Designing a minibinder against the polyketide synthase FUM1

The target is the highly reducing polyketide synthase FUM1 of the Colletotrichum orbiculare species complex, shown as what may be a single domain: MSNEELSRAVRELSSNIVSLQSDETTSFLATHIGKTLCEFQLRREPGLDLQARLTDIGMDSLVSIEIRAWIRQWLGVDLATLENVGSGNLHKLAVTVQKRMMIAKHNSKT

The starting design is a 63-residue minibinder: SEKERRKRLADHRFSAMEEYLPYMTEEERKDFYAMKEKFVESGDVEKADAFLRRLLKKIFARQ

Predicted complex (target, then binder):
Amino acid sequence: MSNEELSRAVRELSSNIVSLQSDETTSFLATHIGKTLCEFQLRREPGLDLQARLTDIGMDSLVSIEIRAWIRQWLGVDLATLENVGSGNLHKLAVTVQKRMMIAKHNSKT
Amino acid sequence: SEKERRKRLADHRFSAMEEYLPYMTEEERKDFYAMKEKFVESGDVEKADAFLRRLLKKIFARQ
Repeated sequence: MSNEELSRAVRELSSNIVSLQSDETTSFLATHIGKTLCEFQLRREPGLDLQARLTDIGMDSLVSIEIRAWIRQWLGVDLATLENVGSGNLHKLAVTVQKRMMIAKHNSKT
Repeated sequence: SEKERRKRLADHRFSAMEEYLPYMTEEERKDFYAMKEKFVESGDVEKADAFLRRLLKKIFARQ
């Protein structure tokens, strides 16, 4: 899935709060964030464990800057760099992104 | 292609680091742009990564 296709899928999910809140959306986000983290490090994906620690996937100060910029560009959410590192694993990071999407959706309504 | 992919990855790493431009010295900014041009053109993500990690270390050591 390209980043453009991912961004479109995220916009479609954001149109329905029930879909956006779902565990399926959490897993979808966690998987794509994890694939992108491996891509940044030119690593093979031997099978993503969504519960693995982010540091075990190679999260550090540079990678957190890179993934924060990527999440903002393609998922429409701006995370503080410390939030990325402090989340602990892919699943928790995805939950944080998902919550920020729900906040952004709420604020864009008039 | 793999070559274009590596160029995009190098470009993304440098672009993401642009928020740290205000914390660089003038010499570091000159080096940053020179290395961005060099490593994005070559697609040398490993050297781009090594350079940017060294630069980050210098910036944070001054905090």

The site on the target is mostly helical. One stretch holds Glu39, Phe40 and Gln41, followed by the loop residues Leu42 and Arg44. Another begins with Asp60 in a loop and continues along a helix through Ser61, Leu62, Val63, Ile65, Glu66, Arg68, Ala69 and Trp70. The binder faces this mix of nonpolar and charged groups with its first and third helices.

Nothing here was measured; every structure and every effect on binding is a model's prediction. Each round mutates the baseline, the best binder design so far, and its mutations are dropped unless they are said to be kept.

Round 1. Problem: Is binding predicted to be lost with tyrosine in place of Leu9 and aspartate in place of Arg13? Solution: Yes, predicted binding declines, and the variant cannot be placed with confidence. In the baseline, Leu9 rests on the target's Glu39, Phe40 and Leu42, while Arg13 forms a salt bridge with target Glu66 and a hydrogen bond to the Phe40 backbone. Aspartate may repel Glu66 and tyrosine may be too bulky, but the two effects cannot be separated.

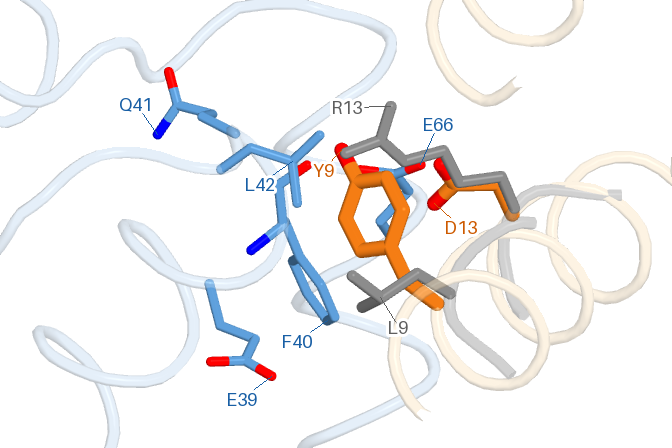
Tyrosine at 9 and aspartate at 13 are laid onto the baseline pose near Glu39, Phe40, Leu42 and Glu66, with old side chains gray, new ones orange and target residues blue. Each close-up shows one of several predicted models, with close polar atoms joined by dashes; only those that persist from model to model count as bonds in the text.

Round 2. Problem: With alanine in place of Arg13, is the design expected to bind more tightly or more loosely than the baseline? Solution: More loosely, with an uncertain pose. A methyl group can make neither the salt bridge to target Glu66 nor the hydrogen bond to the Phe40 backbone. In this baseline, that probably leaves Glu66 without a positive partner.

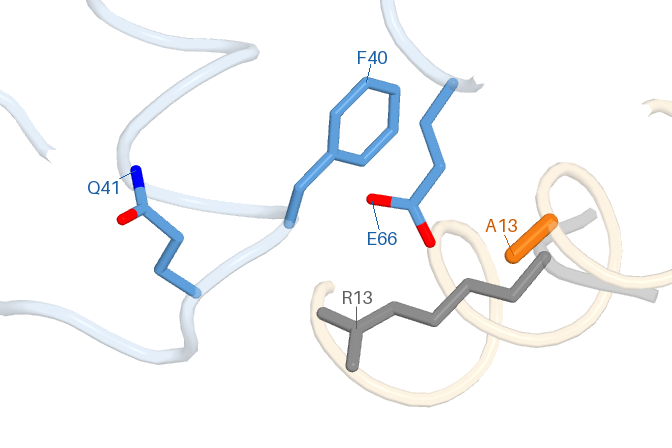
Alanine in place of Arg13, laid onto the baseline pose beside target Phe40, Gln41 and Glu66.

Round 3. Problem: How would you tag the prediction for arginine in place of both His12 and Tyr20: better, worse or tie? Solution: Worse, and no reliable pose emerges. His12 lies against the target's Phe40, Glu66 and Trp70 and hydrogen-bonds to the Glu66 backbone, while Tyr20 covers target Ile65. Flexible, charged chains may be poor substitutes for rings on these largely nonpolar surfaces, though either mutation could be responsible.

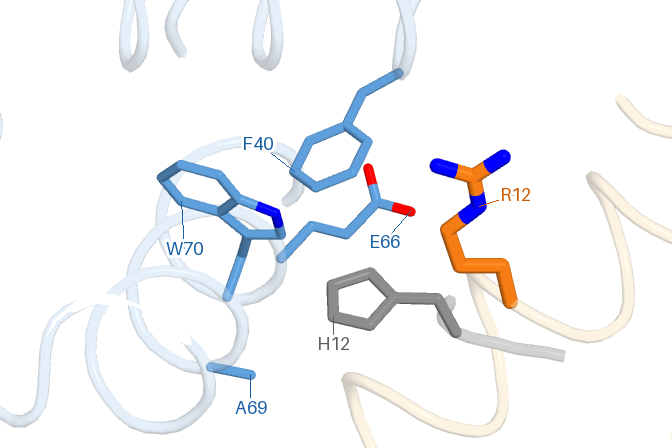
Arginine in place of His12, with target Phe40, Glu66, Ala69 and Trp70.

Round 4. Problem: Evaluate glutamine in place of Arg6 with isoleucine in place of Leu9: is the predicted binder better, worse or equivalent? Solution: A worse binder, whose position is unresolved. Arg6 only grazes target Leu42, whereas Leu9 sits on Glu39, Phe40 and Leu42. Isoleucine branches nearer the backbone and may fit that patch less well, but it is not tested alone.

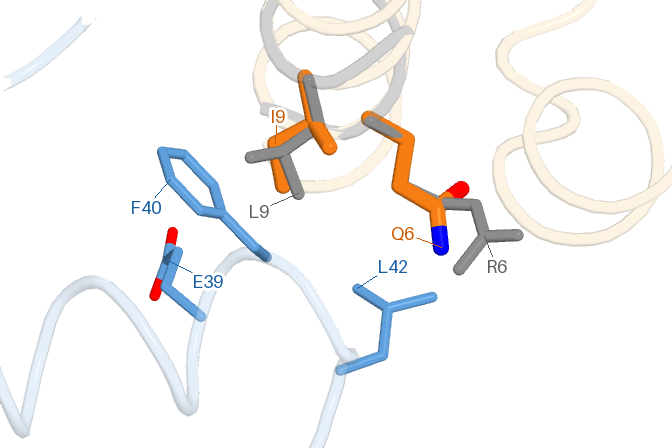
Glutamine at 6 and isoleucine at 9, laid onto the baseline pose near target Glu39, Phe40 and Leu42.

Round 5. Problem: Is binding expected to suffer with phenylalanine in place of Arg13 and arginine in place of Tyr20? Solution: Yes, modelled binding declines, and the pose is in doubt. Phenylalanine cannot supply the polar links of Arg13 to the target's Glu66 and Phe40, and arginine puts a charge where a ring covered target Ile65. Either change could account for the decline.

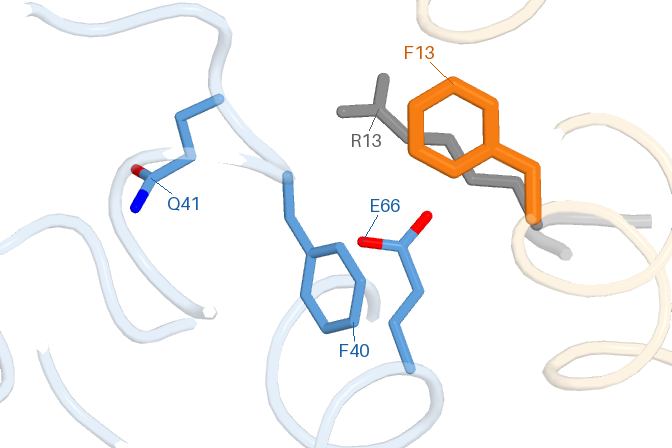
Phenylalanine in place of Arg13, laid onto the baseline pose beside target Phe40, Gln41 and Glu66.

Round 6. Problem: Do tyrosine in place of Arg13 and glutamine in place of Arg53 give a tighter or a looser predicted binder? Solution: Looser, with no dependable placement. Arg13 pairs with target Glu66, and Arg53 pairs with target Asp60 while leaning on Leu62. Both replacements can form hydrogen bonds, but neither is charged, so this acidic face plausibly loses two sources of attraction at once.

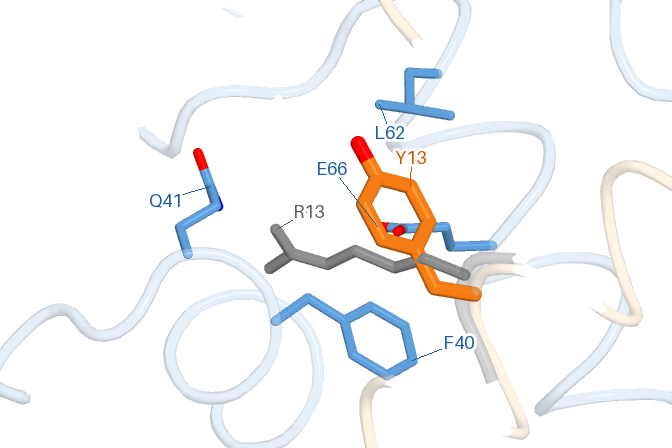
Tyrosine in place of Arg13, laid onto the baseline pose among target Phe40, Gln41, Leu62 and Glu66.

Round 7. Problem: Is the prediction for arginine in place of Asp49 better, worse or a tie? Solution: Better, by a wide margin. Asp49, on the binder's third helix, holds a negative charge close to target Glu66. Arginine removes that pairing of like charges and forms a salt bridge with target Asp60. Trading repulsion for attraction likely explains the gain. The mutation is kept, and the baseline now carries Arg49.

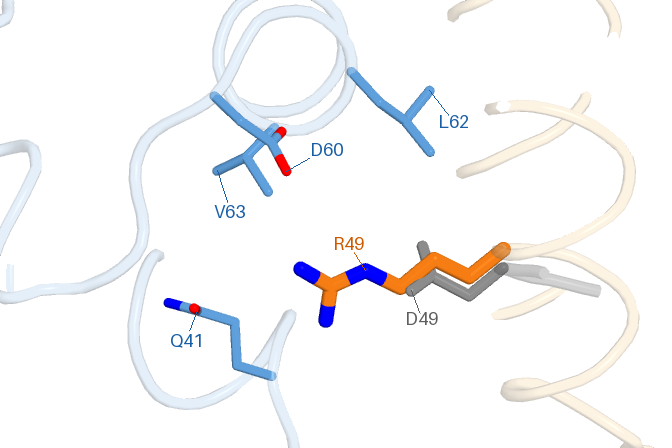
Arginine in place of Asp49, with target Gln41, Asp60, Leu62 and Val63.

Round 8. Problem: Evaluate histidine in place of Arg13: does the model find a better, worse or equivalent binder? Solution: A much worse binder. Histidine keeps the hydrogen bond to the target's Phe40 backbone and touches Phe40 and Glu66, but the salt bridge to Glu66 becomes a hydrogen bond. The binder's His12 loses its packing against target Glu66 and Ala69, and Arg49 gives up target Asp60 and gains contact with Gln41. The ring may be unsettling its neighbours.

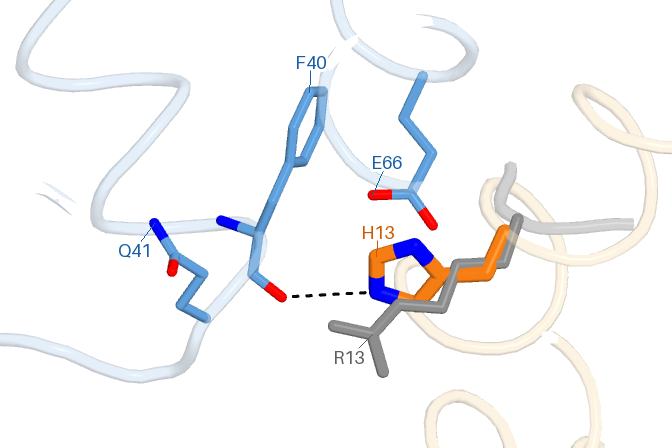
Histidine in place of Arg13, with target Phe40, Gln41 and Glu66.

Round 9. Problem: Is binding predicted to drop with methionine in place of Leu9 and alanine in place of Glu19? Solution: Yes, sharply, and the model cannot settle on a pose. In this baseline Leu9 nestles against the target's Phe40 and Leu42, and Glu19 bridges to target Arg68. Alanine cannot make that bridge and methionine is floppier than leucine, so both may contribute.

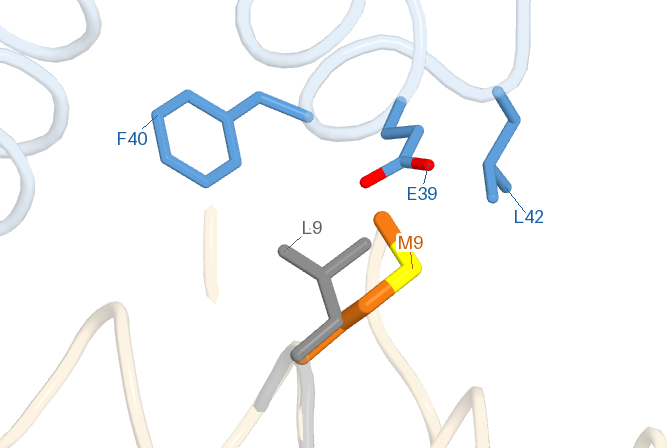
Methionine in place of Leu9, with target Glu39, Phe40 and Leu42.

Round 10. Problem: Relative to the baseline, is predicted binding tighter or looser with phenylalanine in place of Leu56? Solution: Looser. Leu56 meets the target's Ser61, Leu62 and Ile65, whereas phenylalanine keeps Ser61 and Ile65 but loses Leu62. The flat ring seems to follow this surface less well than branched leucine, despite being larger.

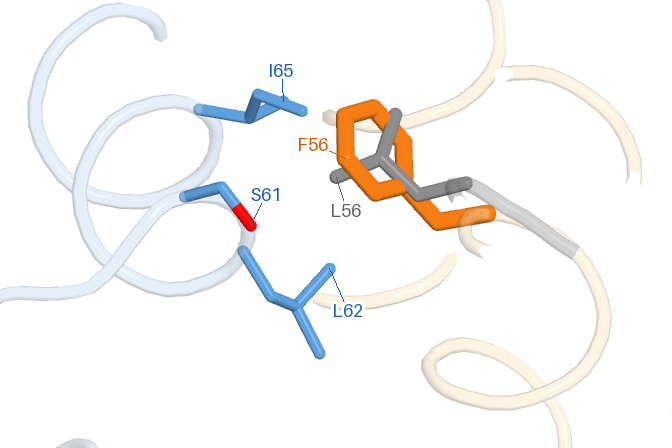
Phenylalanine in place of Leu56, with target Ser61, Leu62 and Ile65.

Round 11. Problem: Which tag fits the computed result for leucine in place of Tyr20: better, worse or tie? Solution: Worse. Tyrosine lies against target Ile65, which the shorter leucine only brushes. The binder's Arg5 gains a salt bridge with target Glu39, but that does not make up the difference. Position 20 appears to need reach as well as nonpolar surface.

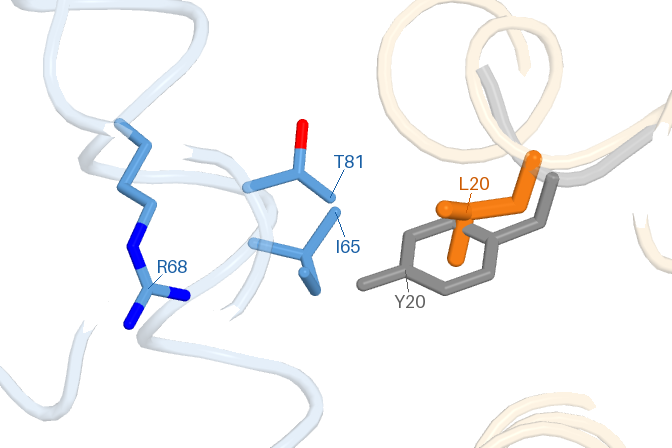
Leucine in place of Tyr20, with target Ile65, Arg68 and Thr81.

Round 12. Problem: Evaluate lysine in place of Arg6 with leucine in place of Phe60: is the binder expected to be better, worse or equivalent? Solution: About equivalent, so the baseline stays. Arg6 skims target Leu42, and lysine makes no lasting contact. At binder position 60, either side chain just reaches target Ser61. Both positions lie at the rim, which probably explains their tolerance.

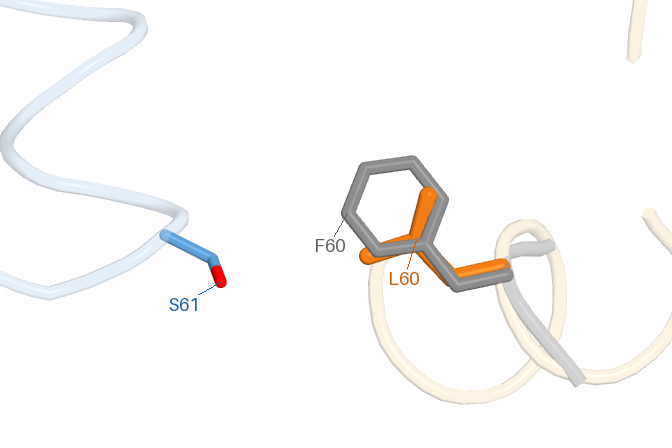
Leucine in place of Phe60, with target Ser61.

Round 13. Problem: Is modelled binding lost with lysine in place of Arg5? Solution: Yes, it falls steeply, and the pose becomes unreliable. In the baseline, Arg5 makes only glancing contact with the target's Glu39 and Leu42, and lysine retains its positive charge. The contacts do not explain so large an effect.

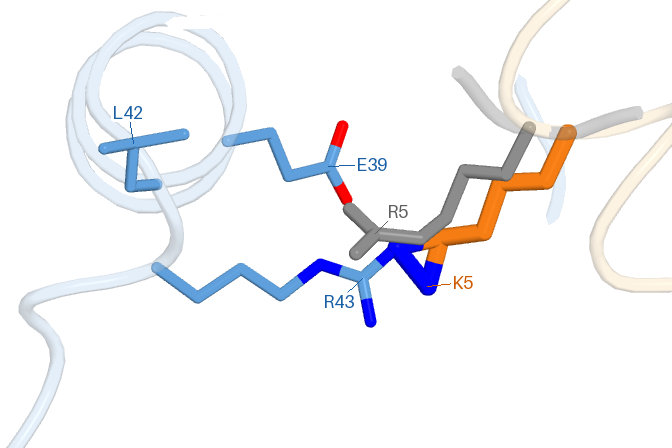
Lysine in place of Arg5, with target Glu39, Leu42 and Arg43.

Round 14. Problem: With tyrosine in place of Leu9 and isoleucine in place of Arg49, is the expected binding tighter or looser? Solution: Far looser, with no trustworthy pose. Tyrosine may crowd the target's Phe40 and Leu42, where leucine fits, and isoleucine cannot keep the salt bridge to target Asp60. The share of each is unknown.

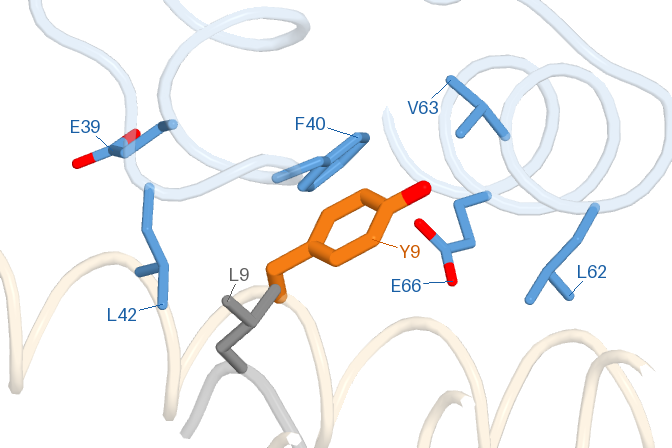
Tyrosine in place of Leu9, laid onto the baseline pose with target Glu39, Phe40, Leu42 and Glu66.

Round 15. Problem: Tag the prediction for methionine in place of Arg49: better, worse or tie? Solution: Much worse, and the placement is uncertain. Methionine is long and flexible like arginine, but has no charge to offer target Asp60. This suggests that Arg49 supplies a useful positive charge, beyond simply removing the original aspartate.

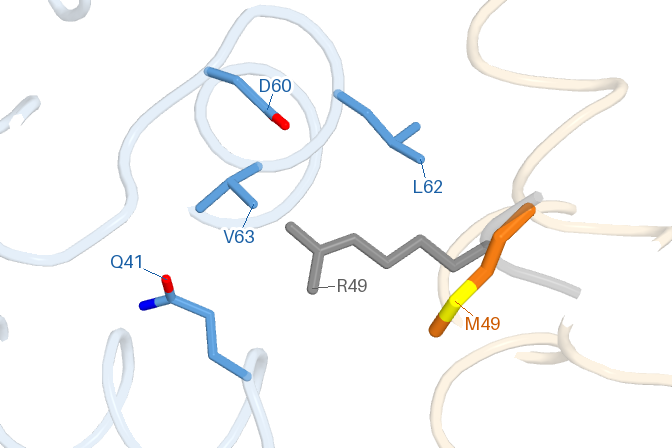
Methionine in place of Arg49, with target Gln41, Asp60, Leu62 and Val63.

Round 16. Problem: Evaluate glutamine in place of Glu19: is the computed binder better, worse or equivalent? Solution: A far worse binder. The salt bridge with target Arg68 disappears, leaving only a light touch on target Ile65. Because glutamine has nearly the shape of glutamate, the negative charge is probably what matters.

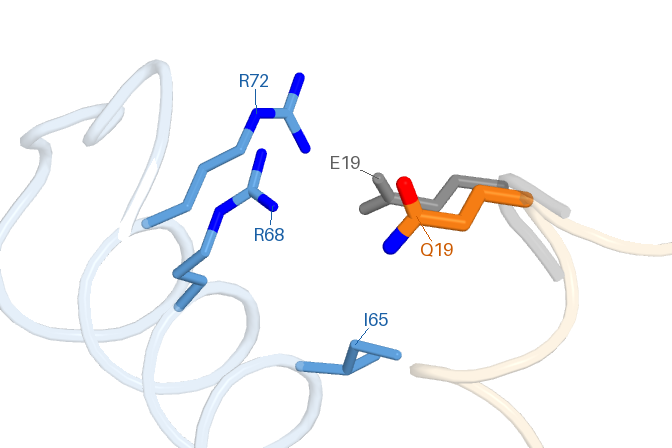
Glutamine in place of Glu19, with target Ile65, Arg68 and Arg72.

Round 17. Problem: Is binding predicted to weaken with asparagine in place of Ala16 and leucine in place of Tyr20? Solution: Yes, greatly, and no clear pose remains. Ala16 tucks against the target's Ile65 and Glu66, and Tyr20 also covers Ile65. Leucine alone causes a smaller decline in round 11, so the larger, polar asparagine likely adds a penalty in a snug spot.

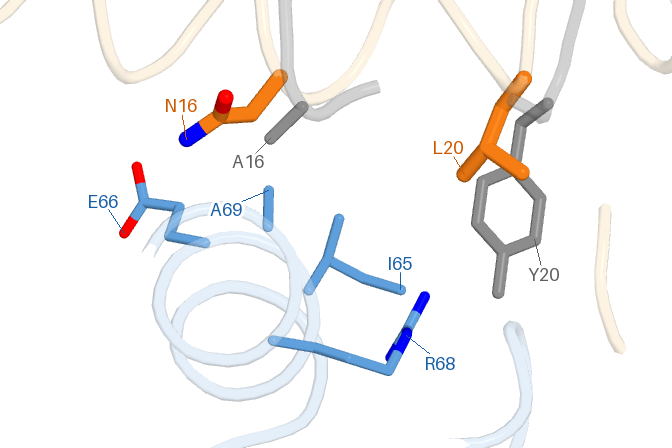
Asparagine at 16 and leucine at 20, with target Ile65, Glu66, Arg68 and Ala69.

Round 18. Problem: Do serine in place of Ala16 and aspartate in place of Met17 tighten or loosen predicted binding? Solution: They loosen it greatly and leave the pose unresolved. Ala16 faces the target's Ile65 and Glu66, and Met17 rests on Leu62. Burying a hydroxyl and a carboxylate against this mostly nonpolar ridge would be costly, though neither mutation is isolated.

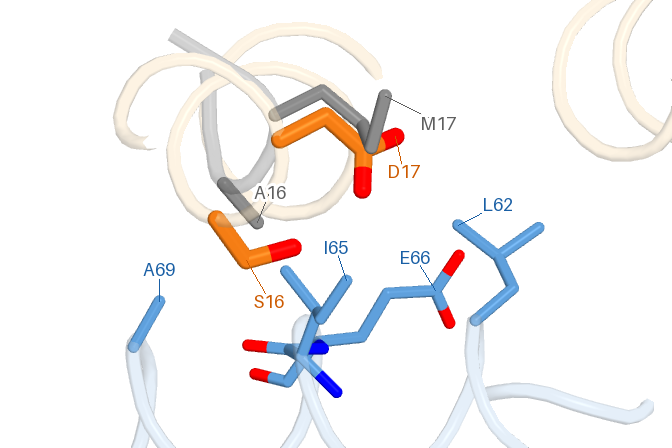
Serine at 16 and aspartate at 17, laid onto the baseline pose with target Leu62, Ile65, Glu66 and Ala69.

Round 19. Problem: How would you tag the prediction for glutamate in place of Lys3 with alanine in place of Arg13: better, worse or tie? Solution: Far better, and both mutations are kept. Position 3 has no stable target contact before or after. Ala13 still touches target Glu66, without the old salt bridge or the hydrogen bond to Phe40. The binder's Arg49 leaves target Asp60, takes over the hydrogen bond to the Phe40 backbone and leans on Leu62, while Leu9 gains contact with target Glu39. Alanine may be making room for Arg49, which is absent in round 2, where the same mutation fares worse. Even so, its effect cannot be separated from that of the glutamate.

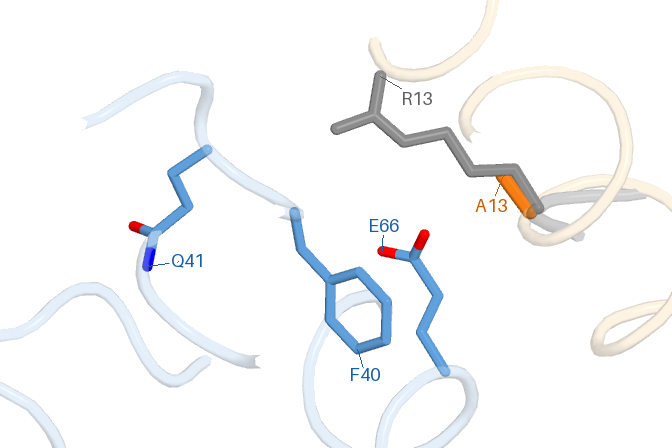
Alanine in place of Arg13, with target Phe40, Gln41 and Glu66.

The best design carries glutamate in place of Lys3, alanine in place of Arg13 and arginine in place of Asp49. It has a confidently modelled interface and is predicted to bind far better than the start. Its sequence is: SEEERRKRLADHAFSAMEEYLPYMTEEERKDFYAMKEKFVESGDVEKARAFLRRLLKKIFARQ

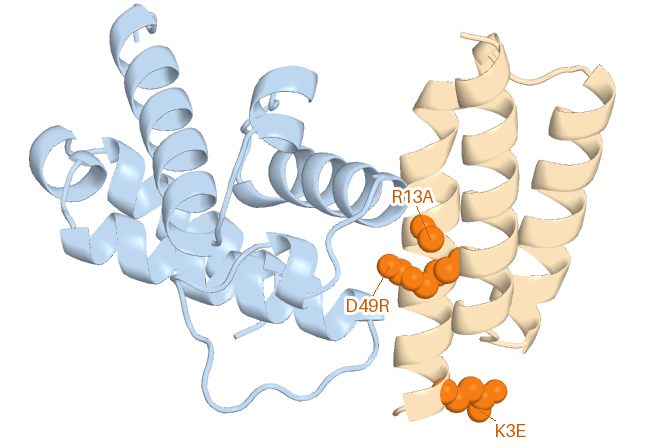
The whole final complex, with the target pale blue, the binder pale orange and the side chains that differ from the start shown as orange spheres.

What does this target want from a binder? The predictions favor charges matched to the target's own. In the final design, Arg49 pairs with target Glu66 and hydrogen-bonds to the Phe40 backbone, Arg53 pairs with target Asp60, and Glu19 pairs with target Arg68. Binder positions 13 and 49 are best considered together: alanine at 13 is favored only in the design that also has Arg49 and Glu3.

The predictions also favor close-fitting, mostly nonpolar side chains between those charges. The target's Leu62 and Ile65 are covered by the binder's small Ala16, long Met17, aromatic Tyr20, and Leu52 and Leu56. The binder's Leu9 and His12 cover target Phe40, with His12 also reaching Trp70. The support is most direct for Glu19, Tyr20, Arg49 and Leu56, each changed on its own.

The predictions argue against an acid facing target Glu66, neutral side chains at binder positions 19 and 49, histidine at 13, leucine at 20 and phenylalanine at 56. From paired mutations, they more tentatively discourage polar groups at 16 and 17. They also favor arginine over lysine at 5, for reasons the contacts leave unclear, while rim positions 6 and 60 appear to tolerate conservative changes.